Fitting a nanobody to a viral isomerase

A protein surface that mixes greasy side chains with charged ones poses an awkward chemical problem. A binder gains from covering the nonpolar groups, but it pays for every nearby charge or backbone amide that loses its water without finding a new partner. The site considered here, on an isomerase from Megamimivirinae, has this mixture spread across strands, loops and a stretch of helix.

The target sequence, which may be a single domain of the protein, is: MTNTNIFITNINKETINNNNYRKVLYTTKDQQLVVMSLKPHEDIEFEIHHNNDQFIRIEKGKGMALIGKNHENKYLLEDDTCIIIPAGTYHQIINTSDTEYLKLYTIYSPPHHPKNKIDIRKPNESQKGGQNYDDKYHKYKQKYLSLKNKMNSQR

The starting nanobody is: QVQLQESGGGLVQAGGSLRLSCAASGRTDGVYVYGWYRQAPGKEREFVATIIATFYPEYADSVKGRFTISRDNAKNTVYLQMNSLKPEDTAVYYCAAIKKTLGVISNEISSMDYWGQGTQVTVSS

Co-folded model of the target and the binder:
Amino acid sequence: MTNTNIFITNINKETINNNNYRKVLYTTKDQQLVVMSLKPHEDIEFEIHHNNDQFIRIEKGKGMALIGKNHENKYLLEDDTCIIIPAGTYHQIINTSDTEYLKLYTIYSPPHHPKNKIDIRKPNESQKGGQNYDDKYHKYKQKYLSLKNKMNSQR
Amino acid sequence: QVQLQESGGGLVQAGGSLRLSCAASGRTDGVYVYGWYRQAPGKEREFVATIIATFYPEYADSVKGRFTISRDNAKNTVYLQMNSLKPEDTAVYYCAAIKKTLGVISNEISSMDYWGQGTQVTVSS
Repeated sequence: MTNTNIFITNINKETINNNNYRKVLYTTKDQQLVVMSLKPHEDIEFEIHHNNDQFIRIEKGKGMALIGKNHENKYLLEDDTCIIIPAGTYHQIINTSDTEYLKLYTIYSPPHHPKNKIDIRKPNESQKGGQNYDDKYHKYKQKYLSLKNKMNSQR
Repeated sequence: QVQLQESGGGLVQAGGSLRLSCAASGRTDGVYVYGWYRQAPGKEREFVATIIATFYPEYADSVKGRFTISRDNAKNTVYLQMNSLKPEDTAVYYCAAIKKTLGVISNEISSMDYWGQGTQVTVSS
């Protein structure tokens, strides 16, 4: 076993000052601390983590959590809101502001992303035809108007 | 604190269209849901449509595909575009809003903090 390295930071400042879509700050055997920044109308896409619990805390901004395979439950996210999403729960997180970034940090238990991963921009799990991405505003607006189709297809 | 005023109601023939407006005034910062509800004679008030933020609409099944809710933040106004109107749509239409919640987003009538006075829509056969 390697030594146990203590990680100490001001998580509020780390979260507010982060301009990457997702940045892994620290990873241990049982926890992974990640900061995220979502542009207006950007999301953490509809997904399920079969083997990880996920804690999320909003440091700044306004958002919405869509919970369940059919988005059965919806919750407002605002400054200082936390949500714990147990493993096996379908979820999507949306920045509902037209103008402000949603700044959050999250803890995966156990770790989910590669150590030290930085995603400057939101990754697309299908990288086919990059030109198929329209302007973020236009795409997200259409995506929100057709949310039930999102469960059956790409965003 | 938040005042809601509906307009645009009236008499229309079946198959026609109307656009309702709801002007919001007062301390409207922090209002995150606007909605339209309706009450036909002898019936309970029922959900028609809500809009969360500026772009997440929900509709009652009876109006899906015919009605469209929208929000213009610059004018503090919410609209309900009603197309393909039926006599069953005859009702007083109320604008409603949620400014404060315990974090749950709902279209239930009991969740609404503010209500307008209503505007009559009558659809003749």

Every structure and every verdict on binding here comes from computation, with no experiment behind it. Residues are numbered sequentially along each chain, without an antibody numbering scheme. Each round makes one substitution in the parent, meaning the best design so far, and is judged against it.

In the starting model, the nanobody's CDR2 loop touches target residues including His41, Met64 and Asp98, while CDR3 runs alongside the target strand from Lys74 to Leu76.

The first round makes Ile105Glu in CDR3, and computed binding goes down. The parent's isoleucine rests against target Met64, Lys74, Tyr75 and Leu76, and its backbone hydrogen bonds to that of Lys74. The glutamate variant cannot be placed reliably on the target. A carboxylate probably loses too much hydration in this largely nonpolar spot, even with a lysine nearby.

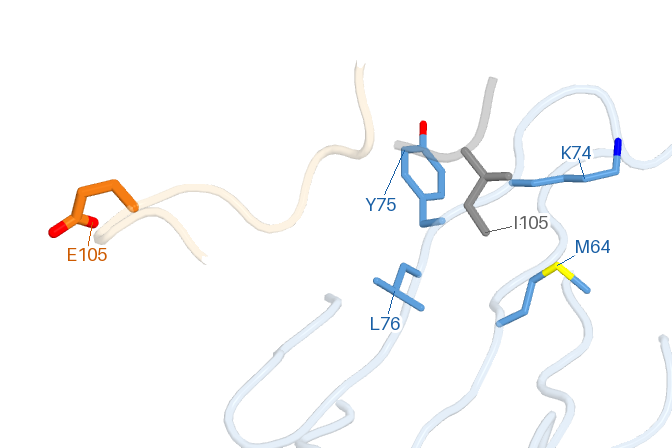
Ile105Glu overlaid on the parent's pose, with the old side chain in gray, the new one in orange, and target Met64, Lys74, Tyr75 and Leu76 in blue. These views use one predicted model apiece and draw its polar contacts as dashes; the discussion ignores those that don't recur across predictions.

Tyr56Glu, in CDR2, is predicted to be very harmful. The tyrosine lies against target Met64, Leu66 and Lys74, and without it the model finds no dependable binding arrangement. Glutamate is smaller and charged, so it likely makes a poor cover for this greasy patch.

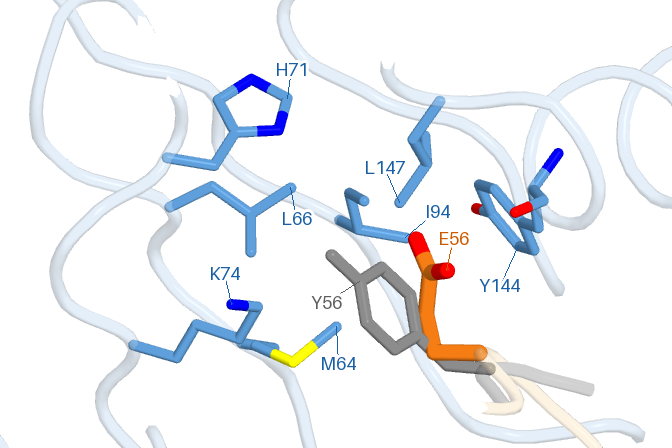
Tyr56Glu overlaid on the parent's pose, near target Met64, Leu66, Lys74 and Ile94.

With Gly103Glu in CDR3, the predicted effect is negative. Gly103 forms a backbone hydrogen bond with target Leu76, whereas the variant's position is uncertain. One possible cause is repulsion from the target's nearby Glu78.

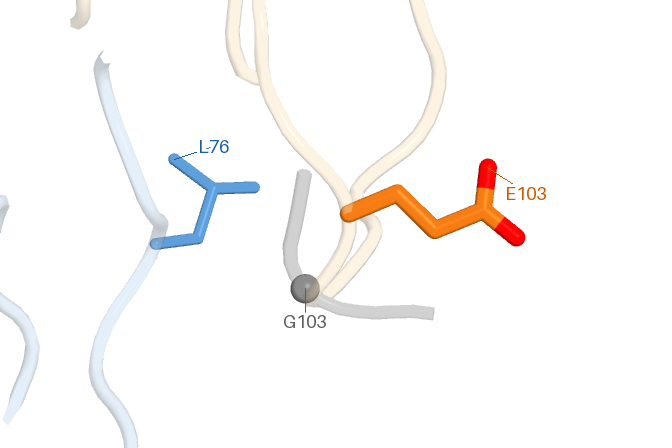
Gly103Glu beside target Leu76.

Next comes Phe55Tyr in CDR2, and computed binding goes down. The phenylalanine leans on target His41, but the tyrosine version has no trustworthy placement. The added hydroxyl may be hard to accommodate in this parent, although the contacts do not show why.

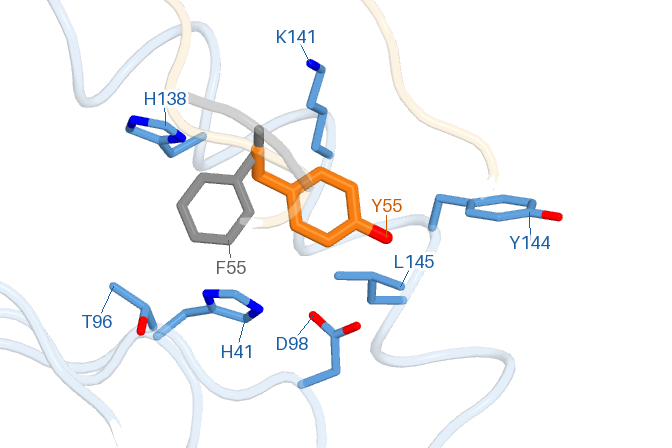
Phe55Tyr with target His41, Thr96, Asp98, Lys141 and Tyr144.

One position earlier, Thr54Tyr has a strongly negative predicted effect. Thr54 sits against Asp98, in a target loop, and hydrogen bonds to it. No convincing complex emerges with tyrosine. It also carries a hydroxyl, but at the end of a long, rigid ring that probably overshoots the aspartate.

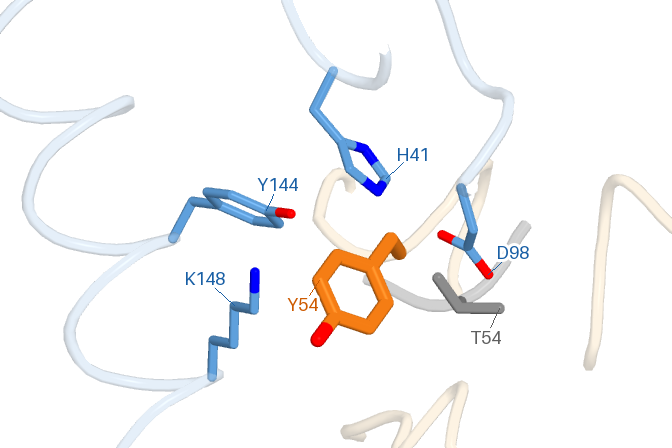
Thr54Tyr with target His41, Asp98, Tyr144 and Lys148.

Gly103Leu is predicted to be harmless, with no clear gain either. Leucine keeps the same backbone hydrogen bond to target Leu76 and adds no contact of its own. This parent apparently has room for a side chain here but little use for one, and the glycine stays.

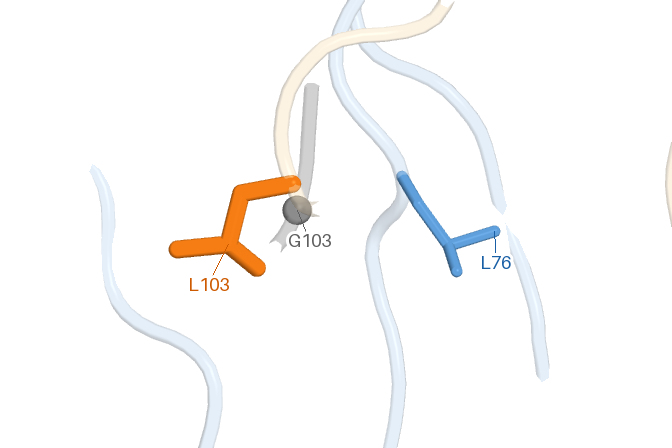
Gly103Leu beside target Leu76.

After Ala53Tyr in CDR2, computed binding goes down sharply. The alanine's methyl group touches target Thr96, and the tyrosine variant has no well-defined fit. A space that suits a methyl is plausibly too tight for an aromatic ring.

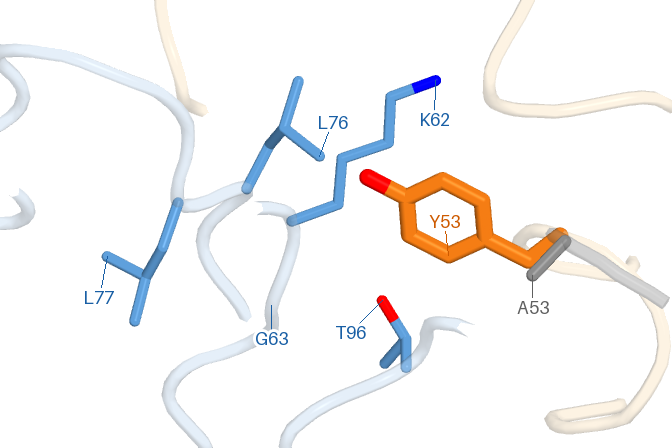
Ala53Tyr with target Lys62, Gly63, Leu76, Leu77 and Thr96.

Thr54Val is predicted to be very harmful. Valine has nearly the shape of threonine, but a methyl replaces the hydroxyl that can bond to target Asp98, and the modelled complex becomes unreliable. Together with the tyrosine result, this suggests that position 54 needs a hydrogen bond donor on a short side chain.

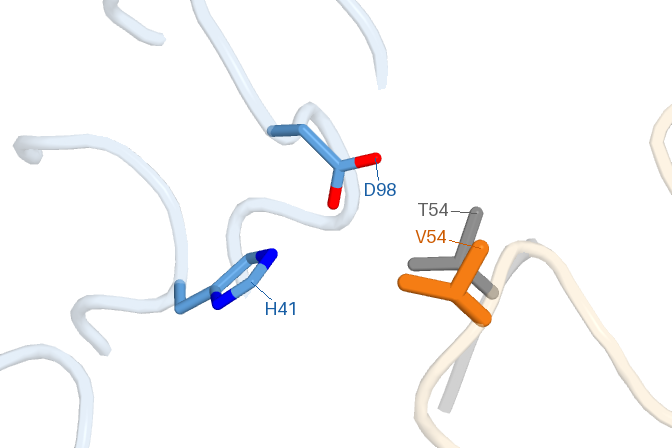
Thr54Val overlaid on the parent's pose, with target His41 and Asp98.

For Gly103Asp, the predicted effect is strongly negative. The glycine's backbone bond to target Leu76 gives way to an arrangement too uncertain to read. Both acidic residues fare worse here than leucine does, which points to charge more than bulk as the difficulty in this parent.

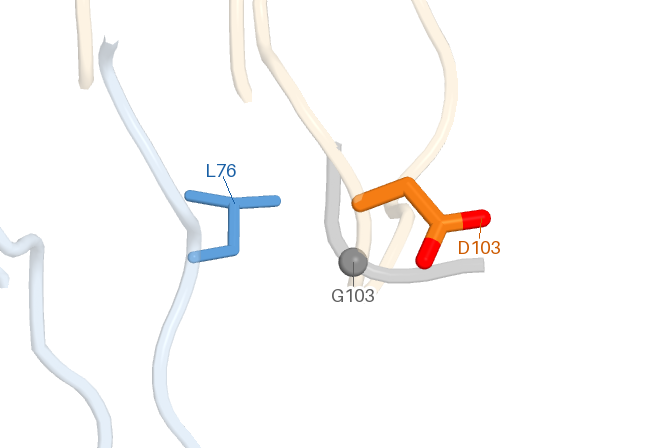
Gly103Asp beside target Leu76.

Gly103His leaves computed binding about where it was. Histidine, like leucine, preserves the backbone bond to target Leu76. It is large but mostly uncharged, so the result fits the idea that the acids suffer for their charge. The parent is retained.

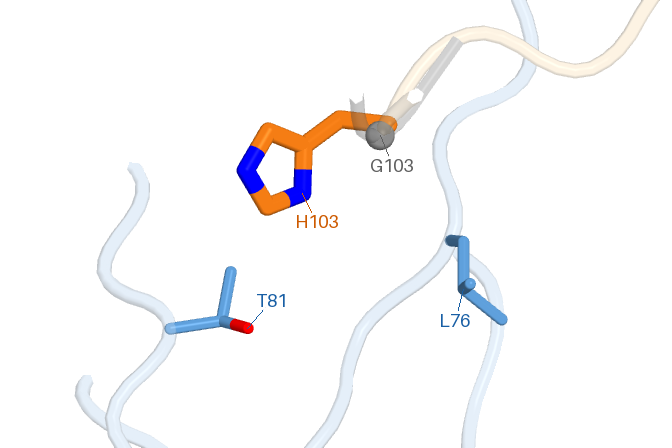
Gly103His with target Leu76 and Thr81.

With Ile105Val, computed binding goes up by a large margin. Valine keeps the backbone bond to target Lys74 and still touches Lys74 and Leu76, while giving up the isoleucine's contacts with Met64 and Tyr75. The gains appear elsewhere in the nanobody: Thr101 now hydrogen bonds to target Glu78, Leu102 rests against that same glutamate, and Glu58 presses against Lys74, its salt bridge partner.

Valine retains the branched, nonpolar character that suits a strand, and being one carbon smaller may let the rest of CDR3 settle closer. A residue can therefore lose contacts while the design as a whole improves. This variant becomes the parent.

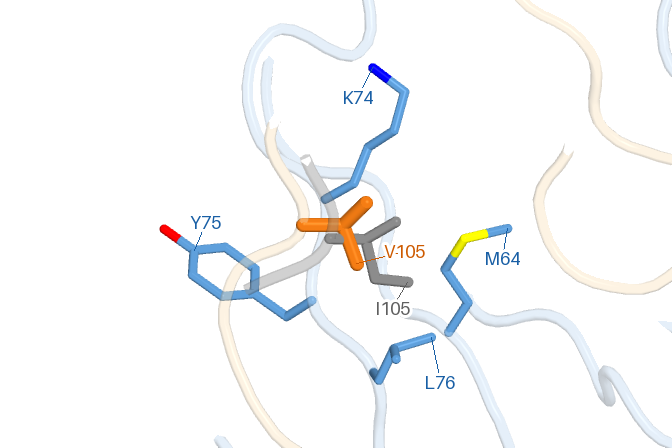
Ile105Val with target Met64, Lys74, Tyr75 and Leu76.

Phe55Val is predicted to be very harmful. In the new parent, the phenylalanine spans target His41, Ile94 and Thr96, whereas the valine variant finds no clear seat. Valine is nonpolar too, but probably lacks the reach and flat face needed to cover those residues.

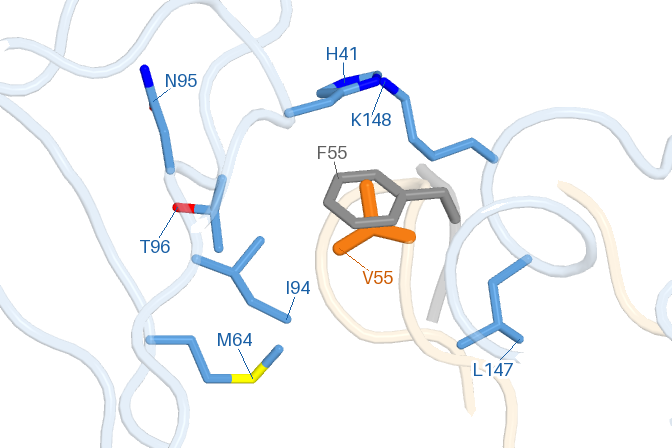
Phe55Val overlaid on the parent's pose, near target His41, Met64, Ile94 and Thr96.

Gly103Pro sends computed binding steeply down. The parent's backbone bond to target Leu76 cannot be traced in the variant, whose placement is doubtful. Proline has no amide hydrogen to donate and restricts backbone angles, and either property could spoil the pairing with the target strand.

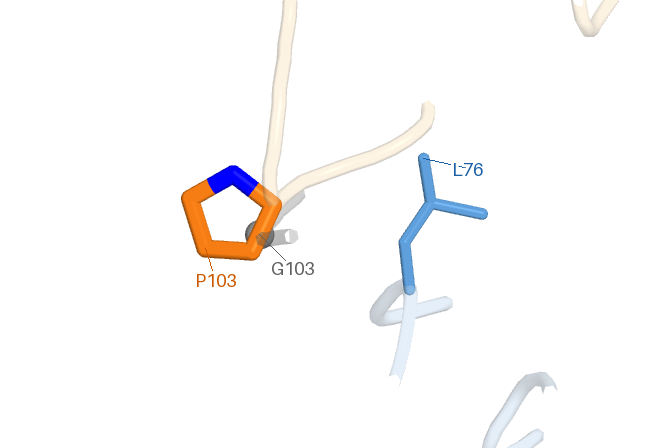
Gly103Pro beside target Leu76.

The predicted effect of Thr101Ile, also in CDR3, is strongly negative. Thr101 touches target Glu78 and hydrogen bonds to it, and the isoleucine version yields no credible complex. Swapping a hydroxyl for a larger hydrocarbon group likely crowds the carboxylate while depriving it of a partner.

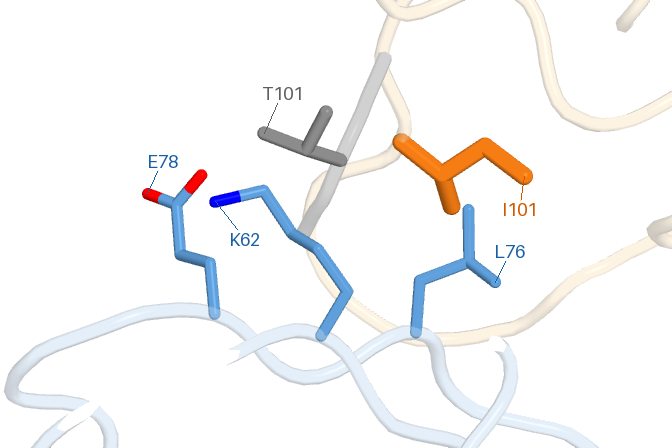
Thr101Ile overlaid on the parent's pose, with target Lys62, Leu76 and Glu78.

Gly103Leu returns, now on the Val105 parent, and is predicted to be very harmful. Leucine kept the backbone bond to target Leu76 in the starting design, but here the binding geometry is unresolved. Perhaps the loop has lost its spare room now that it engages target Glu78, though the contacts do not establish this. Tolerance in one parent need not carry over to the next.

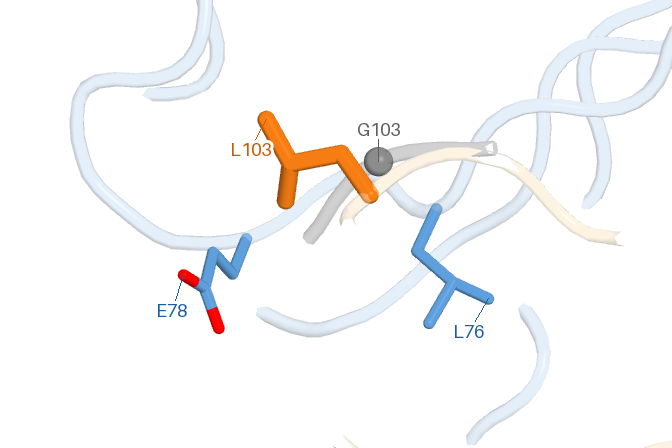
Gly103Leu with target Leu76 and Glu78.

Leu102Phe is predicted to be helpful. The phenylalanine touches target Glu78 and Thr81, just as the leucine does, and the nanobody's Lys100 gains a contact with target Leu76. The broader ring may cover the same surface more fully and adjust how the loop lies. Phe102 is carried forward with Val105.

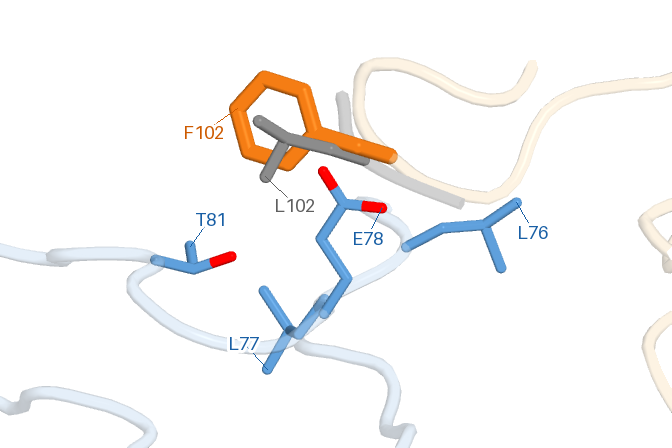
Leu102Phe with target Leu76, Leu77, Glu78 and Thr81.

For Val104Pro, the predicted effect is positive. Proline takes over the valine's contact with target Tyr75, and over in CDR2, Tyr56 now reaches Leu147 on the target helix. Position 104 lies between the residues whose backbones bond to the target strand, so it can probably spare its amide hydrogen, and the ring may hold the loop in a suitable shape. Pro104 joins the parent.

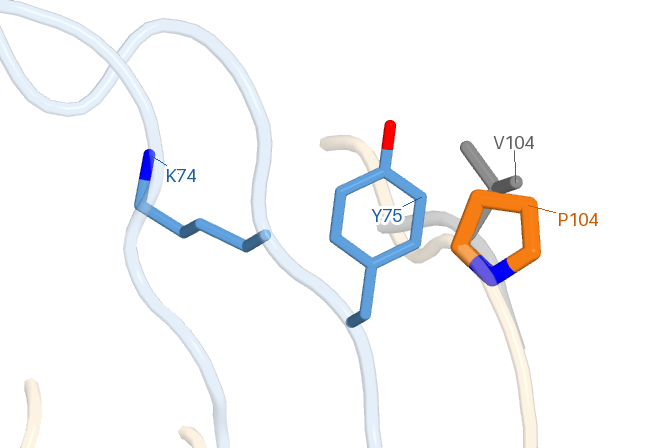
Val104Pro with target Lys74 and Tyr75.

Phe55Tyr is tried again on this parent, and computed binding is essentially unchanged. The nanobody shifts, however. Tyr55 still touches target His41 but trades Ile94, Thr96 and Met151 for Lys141 and Tyr144. Its neighbor Tyr56 leaves target Leu66 and Lys74, contacting Ile94 and His41 and hydrogen bonding to the latter, while the nanobody's Ala53 loses touch with target Thr96. The gains and losses seem to cancel, and Phe55 stays.

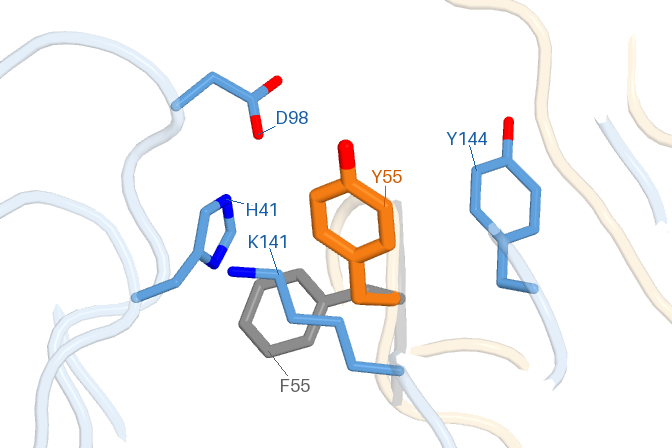
Phe55Tyr with the parent overlaid on the new pose, showing target His41, Asp98, Lys141 and Tyr144.

The best design in the series combines Leu102Phe, Val104Pro and Ile105Val. Its predicted binding is far better than the starting design's, and its interface is modelled with confidence.

Its sequence is: QVQLQESGGGLVQAGGSLRLSCAASGRTDGVYVYGWYRQAPGKEREFVATIIATFYPEYADSVKGRFTISRDNAKNTVYLQMNSLKPEDTAVYYCAAIKKTFGPVSNEISSMDYWGQGTQVTVSS

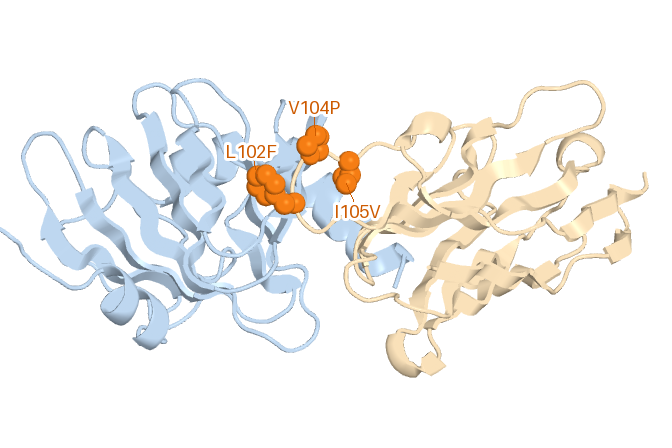
The whole final complex, with the target in pale blue, the nanobody in pale orange, and the side chains of Phe102, Pro104 and Val105 as orange spheres.

Against this target, the predictions favor a CDR3 that pairs with the exposed strand, with the backbones of binder positions 103 and 105 bonding to target Leu76 and Lys74. They prefer glycine at 103, proline at 104 against target Tyr75, and a compact nonpolar valine at 105. Beside that pairing, target Glu78 is best met by a threonine at 101 and an aromatic ring at 102.

In and around CDR2, the predictions favor a small residue at 53 facing target Thr96 and a short, hydroxyl-bearing one at 54 for target Asp98. Aromatic rings at 55 and 56 cover the target's His41, Met64, Leu66 and Ile94 and extend to its helix. The binder's Glu58 forms a salt bridge with target Lys74, its Tyr32 lies against target Lys62 and Leu76, and its framework Asn73 hydrogen bonds to target Asp98, although no round tests those binder positions.

The predictions disfavor acidic residues at binder positions 56, 103 and 105, a bulky ring at 53 or 54, a small side chain at 55, and nonpolar replacements for the threonines that face the target's carboxylates. They also argue against proline at 103, and against assuming that any side chain will still fit there once the surrounding loop has changed.